The binder covers a mostly helical surface of its target, a Rap1a immunity protein domain-containing protein from Xanthomonas. Small and nonpolar residues there offer room for packing, while polar side chains and the backbone of a neighbouring loop offer hydrogen bonds.

Target sequence: MVQFTSHPSVHMQRHLLWLAVATLNAVSATAMARAPEPWELSGRKLIEAGLDGSLAPEITAPEQAELKVMLSANRAGAYLLGVASTSYRTQWCMPAGKTGIPDLQAIIADIGALPDARQDEAAPGLIVQALAKRYPCGSGGRAGSKRATGDKQANAGKP

Starting design, a 63-residue minibinder: MILLKILAEVEEKFKDDPRAAAVAGFIIVQAYNRKKKKGYDPEEIEKKLRKLLKKLVKAYEKQ

The binder's first helix lies against target L51, A65, E66 and V69. Its second runs from target G112 and L114, past I47 and I108, to M70 and N74. All structures and binding effects here are predictions from modelled interfaces, not measurements. Each step mutates the working design, the best one so far, and is compared with it.

## Step 1: M1K/N33E

Put simply, M1K/N33E is predicted to make the binder stick less tightly. Binder N33 rests on target M70 and hydrogen-bonds to N74, whereas binder M1 only grazes target E66. The variant cannot be placed reliably. A carboxylate may suit position 33 less than a neutral amide does, but the two mutations are not separated. Neither is kept.

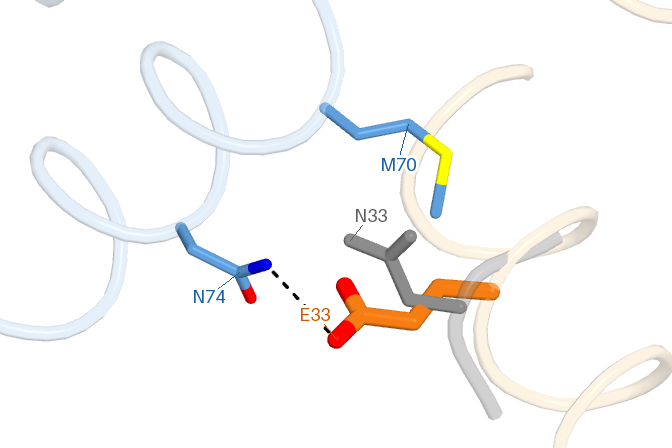
N33E beside target M70 and N74, with the old side chain gray, the new one orange and target residues blue. In every panel, a dashed line is a polar contact in that particular model; only those that persist from model to model count as bonds in the text.

## Step 2: M1Y/L3W

The M1Y/L3W variant's affinity is estimated to be far lower than that of the working design. Binder L3 packs against target E66 and V69 and makes a backbone hydrogen bond to E66, which binder M1 hardly reaches. Two large rings may crowd this end of the first helix, although the variant's contacts are uncertain. The pair is dropped.

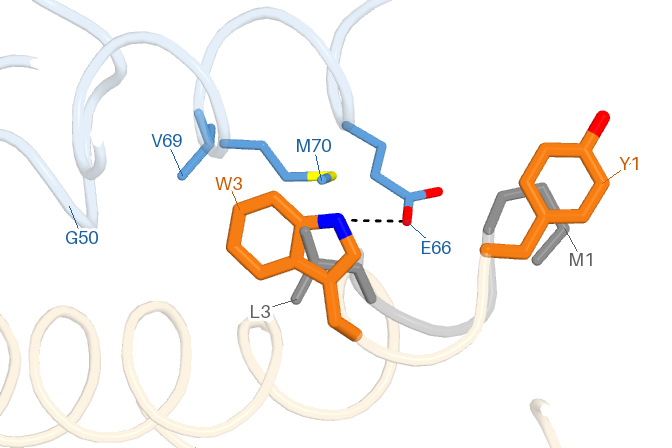
M1Y and L3W with target G50, E66, V69 and M70.

## Step 3: F26I

The modelled interface for F26I is likely much worse than that of the working design. Binder F26, midway along the second helix, lies against target A76 and I108. Isoleucine yields no dependable binding geometry. It is also hydrophobic but shorter and β-branched, suggesting that the ring's reach and flat shape matter. F26 stays.

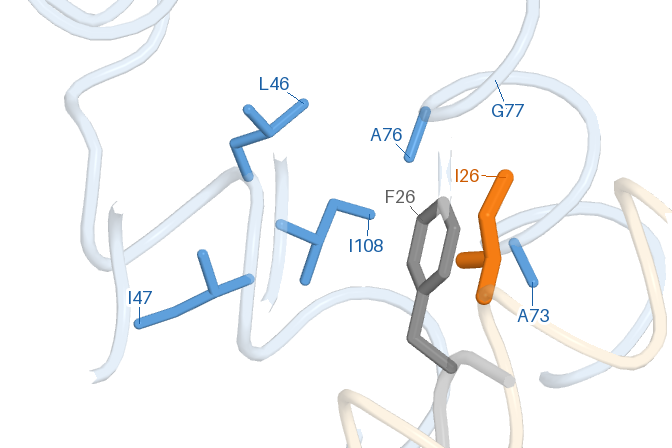
F26I among target I47, A73, A76 and I108.

## Step 4: E11W/F26W

E11W/F26W is expected to make the binder hold the target far less tightly. Binder E11 originally contacts target L51, and binder F26 contacts target A76 and I108. Where the tryptophans would sit is unresolved. An indole may be too large for position 26, but position 11 could also be responsible. Both mutations are discarded.

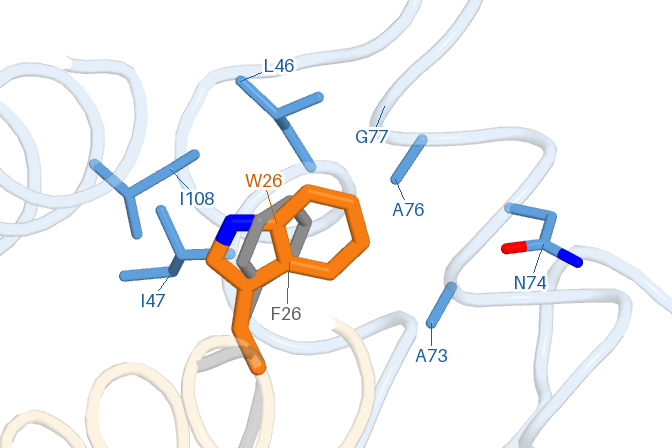
F26W, with the variant laid onto the earlier design's pose, near target I47, A73, A76 and I108.

## Step 5: R19L

Estimated affinity for R19L falls far below that of the working design. Binder R19, on the second helix, hydrogen-bonds to the backbone of target G112 and L114 and leans on Q119. A leucine side chain cannot make those bonds, which plausibly explains why the variant finds no well-defined position. The starting design remains in place.

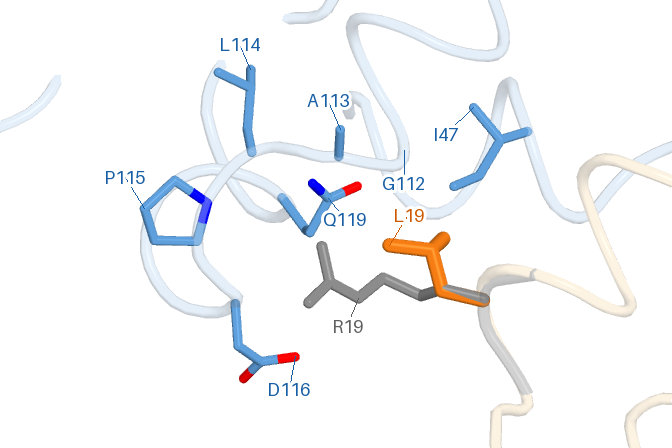
R19L, with the variant superposed on the earlier design's pose, beside target G112, L114, D116 and Q119.

## Step 6: E11K/N33Q

For E11K/N33Q, the computed interface is likely much better than that of the working design. Binder K11 lies on target L51, as E11 did. Binder Q33 keeps the packing with target M70 and the hydrogen bond to N74, and adds a bond to the M70 backbone, perhaps because its amide reaches one methylene farther.

The binder also shifts. Its F26 trades target A76 for A73, its V29 gains target M70, and its Q30 hydrogen-bonds to target Q105 instead of the A73 backbone. The gain cannot be assigned to either mutation alone, and both are carried forward.

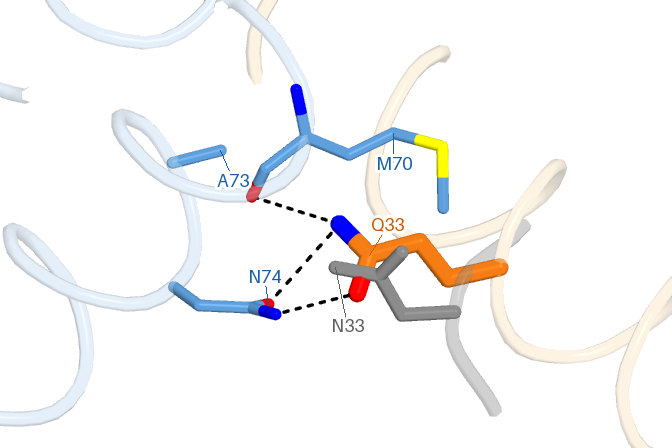
N33Q with target M70, A73 and N74.

## Step 7: R19Q

In short, R19Q is predicted to make the binder stick more tightly. Binder Q19 preserves arginine's hydrogen bonds to the backbone of target G112 and L114, along with the Q119 contact. Packing against target D116 becomes a hydrogen bond to its backbone, while binder L7 loses contact with target L51. An amide, able both to donate and to accept, may match this backbone better than arginine. R19Q joins the working design.

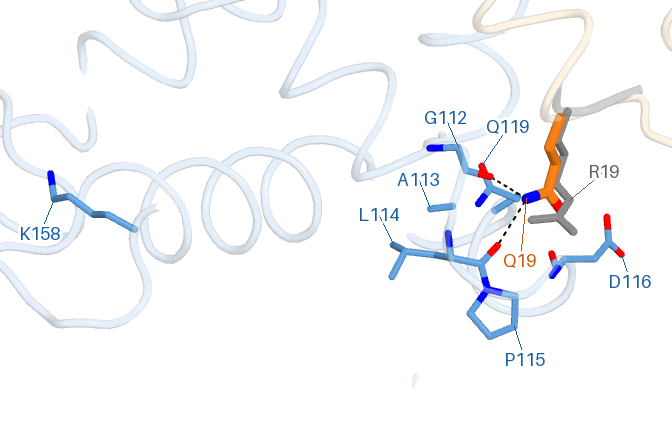
R19Q beside target G112, L114, D116 and Q119.

## Step 8: A22Y/G25I

The A22Y/G25I variant has a far lower estimated affinity than the working design. Binder A22 sits against target I47 and E48, and binder G25 just brushes target L51. No trustworthy complex emerges for the variant. This face of the second helix may run too close to the target for such large side chains, though either mutation could dominate. Neither is retained.

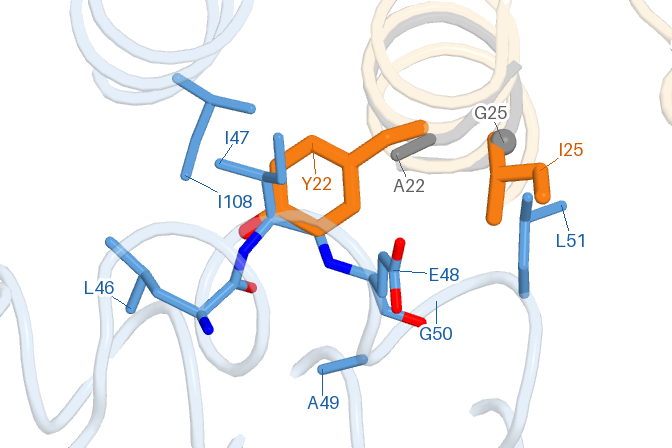
A22Y and G25I, with the variant laid onto the earlier design's pose, near target I47, E48, G50 and L51.

## Step 9: Q19L/A21W

The predicted interface for Q19L/A21W is likely far poorer than that of the working design. Leucine removes the binder amide that bonds to the backbone of target G112, L114 and D116. Tryptophan adds bulk where binder A21 skims target L51. The new contacts are uncertain, but the loss agrees with step 5, where leucine at position 19 is costly by itself. The pair is set aside.

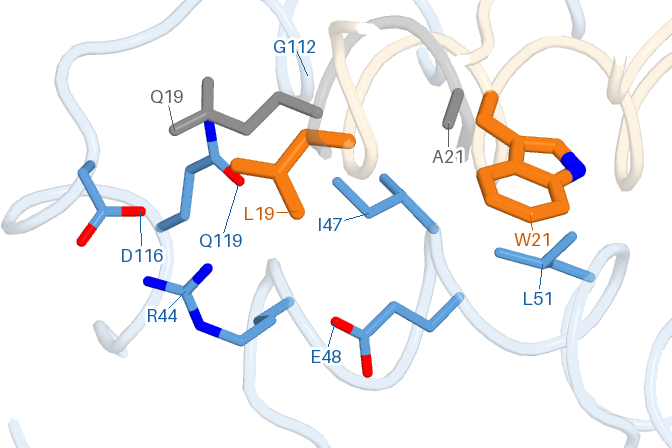
Q19L and A21W with target I47, L51, G112, D116 and Q119.

## Step 10: A21V/Q30N

A21V/Q30N is modelled as making the binder stick much less tightly. Binder Q30 packs against and hydrogen-bonds to target Q105, while binder A21 has only marginal contact with target L51. Asparagine may fall short of Q105, or β-branched valine may sit poorly in the helix. Without a reliable structure the cause stays open, and the working design is unchanged.

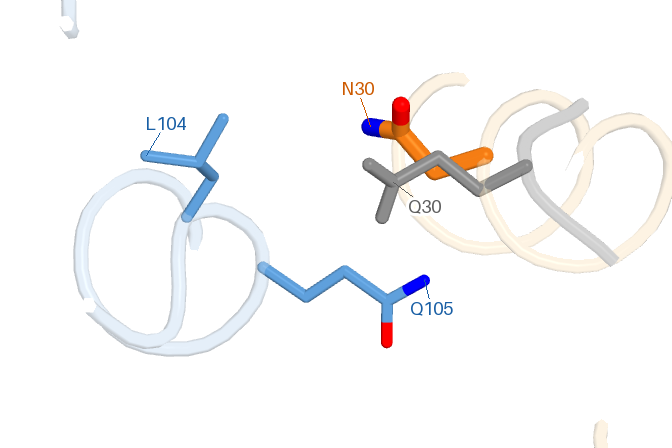
Q30N beside target L104 and Q105.

## Step 11: F26D

The affinity of F26D is estimated to be far below that of the working design. Binder F26 now rests against target Q105 and I108, and the aspartate variant has no clear placement. The mutation probably sacrifices the ring's packing and puts a charge against nonpolar surface, where shedding water is costly. F26 is retained.

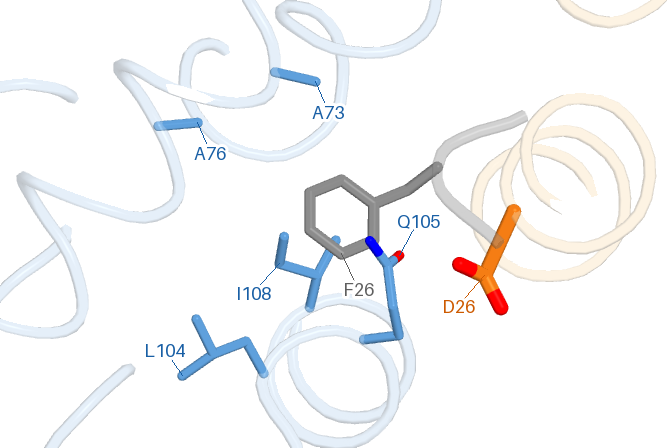
F26D among target A73, A76, Q105 and I108.

## Step 12: A21I/G25L

With A21I/G25L, the modelled interface is likely much worse than that of the working design. Binder A21 and G25 both scarcely meet target L51, yet enlarging them leaves the binding mode undetermined. Their light contact may reflect a narrow gap with no room for branched side chains. Neither mutation is adopted.

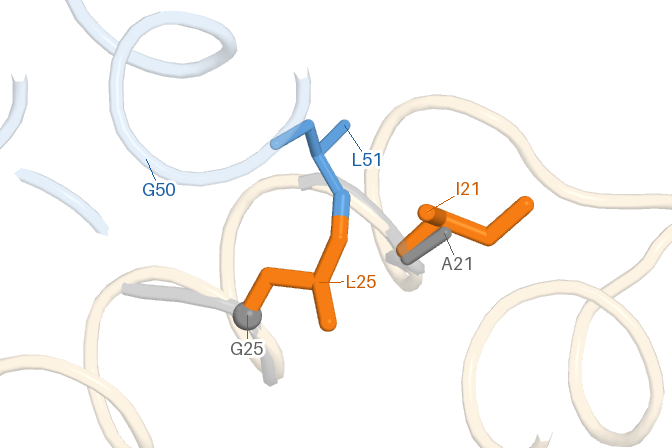
A21I and G25L beside target G50 and L51.

## Step 13: M1S/V29T

Put simply, M1S/V29T is predicted to make the binder stick far more tightly. Binder S1 hydrogen-bonds to target E66, where methionine only packed. Binder T29 keeps valine's contacts with target G50, V69, M70 and A73 and adds a hydrogen bond to the G50 backbone. Threonine is close to valine in shape, so it plausibly supplies a hydroxyl without disturbing the fit.

Elsewhere, binder L7 and V10 gain contact with target L51 and binder Q19 with target I47, while binder L3 loses its backbone hydrogen bond to target E66. Both mutations enter the working design, their separate contributions unknown.

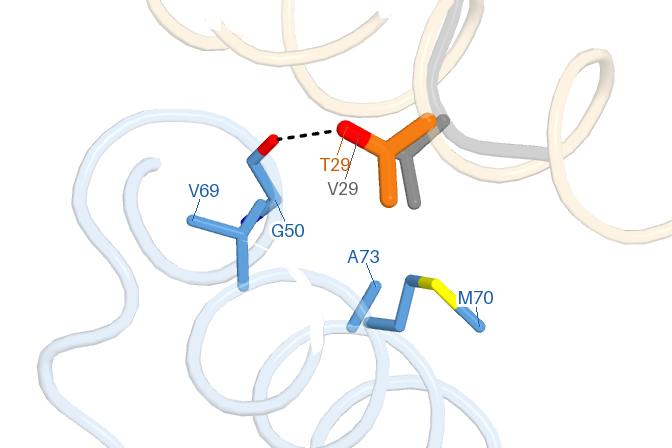
V29T with target G50, V69, M70 and A73.

## Step 14: Q19R/T29V

The Q19R/T29V variant's affinity is estimated to be much lower than that of the working design. Binder R19 still bonds to the backbone of target G112 and L114 and forms a salt bridge with D116, but loses the D116 backbone bond and the I47 contact. Binder V29 keeps its packing but gives up the bond to target G50. Binder V10 also parts from target L51, and binder F26 from target G50 and Q105. The salt bridge apparently does not offset these losses, so Q19 and T29 stay.

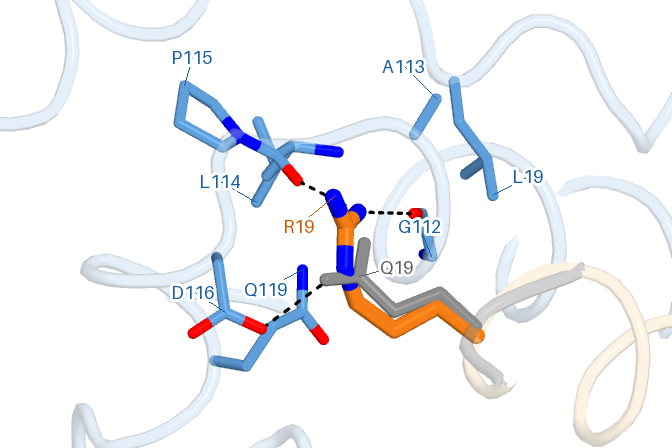
Q19R, with the old binder laid onto the new pose, near target G112, L114, D116 and Q119.

## Step 15: T29F/Q33H

The computed interface for T29F/Q33H is likely far worse than that of the working design. Binder T29 bonds to the target G50 backbone, and binder Q33 to the target M70 backbone and N74. The variant's arrangement is unclear. Phenylalanine lacks the hydroxyl and may overfill its site, while histidine may not reproduce glutamine's flexible reach. Both are dropped.

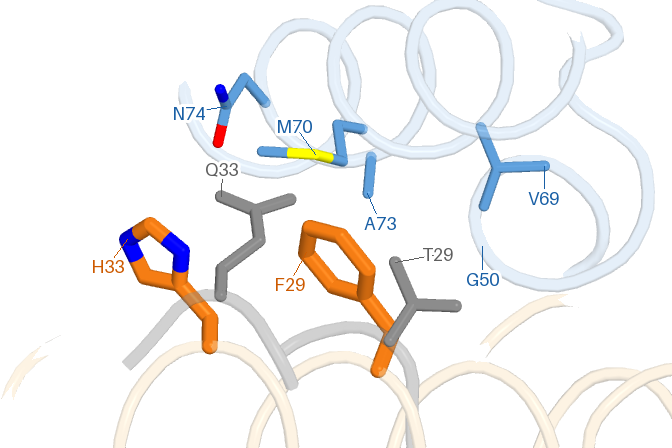
T29F and Q33H among target G50, V69, M70, A73 and N74.

## Step 16: F26I/Y32W

F26I/Y32W is expected to loosen the binder's hold greatly. Binder F26 now touches target G50, A73, Q105 and I108, and binder Y32 lies against target E66 and M70, hydrogen-bonding to E66. The variant gives no reliable contacts. Since F26I alone is strongly unfavourable in step 3, it may account for the loss, leaving the effect of Y32W unknown. Neither is kept.

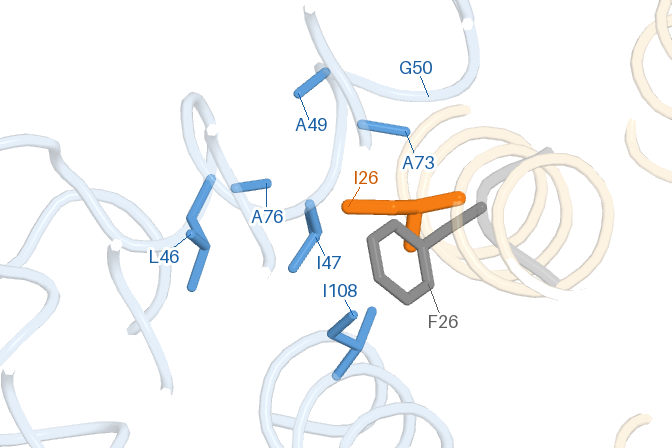
F26I with target I47, G50, A73, A76 and I108.

## Final design

The best design is that of step 13. It carries M1S/E11K/R19Q/V29T/N33Q, is predicted to bind far better than the start, and has a confidently modelled interface.

Final sequence: SILLKILAEVKEKFKDDPQAAAVAGFIITQAYQRKKKKGYDPEEIEKKLRKLLKKLVKAYEKQ

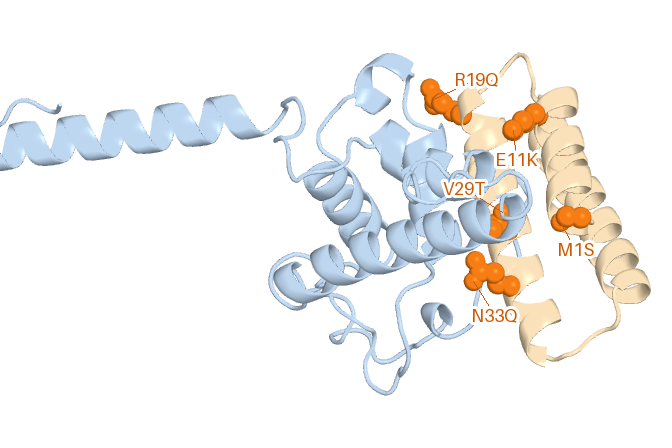
The final complex, with the target pale blue, the binder pale orange and side chains that differ from the start as orange spheres.

## What the target wants from a binder

The predictions favour a closely fitted second helix that combines nonpolar packing with hydrogen bonds to the target's backbone. Binder Q19 bonds to the main chain of target G112, L114 and D116, binder T29 to that of G50, and binder Q33 to that of M70. Among these, only Q19 shows a benefit in isolation. At the centre, binder position 26 favours phenylalanine over isoleucine or aspartate, and nearby Q30 reaches target Q105.

Around this core, binder L7, V10 and K11 cover target L51. Target E66 takes hydrogen bonds from binder S1 and Y32 and a salt bridge from binder K36.

The predictions argue against replacing binder F26 or putting leucine at position 19. Less certainly, because the evidence comes from paired mutations, they disfavour enlarging binder A21, A22 or G25, shortening Q30, placing glutamate or histidine at position 33, and adding large rings at positions 1, 3, 11 or 29. Overall, they reward side chains that preserve the fit while adding a well-placed hydrogen bond.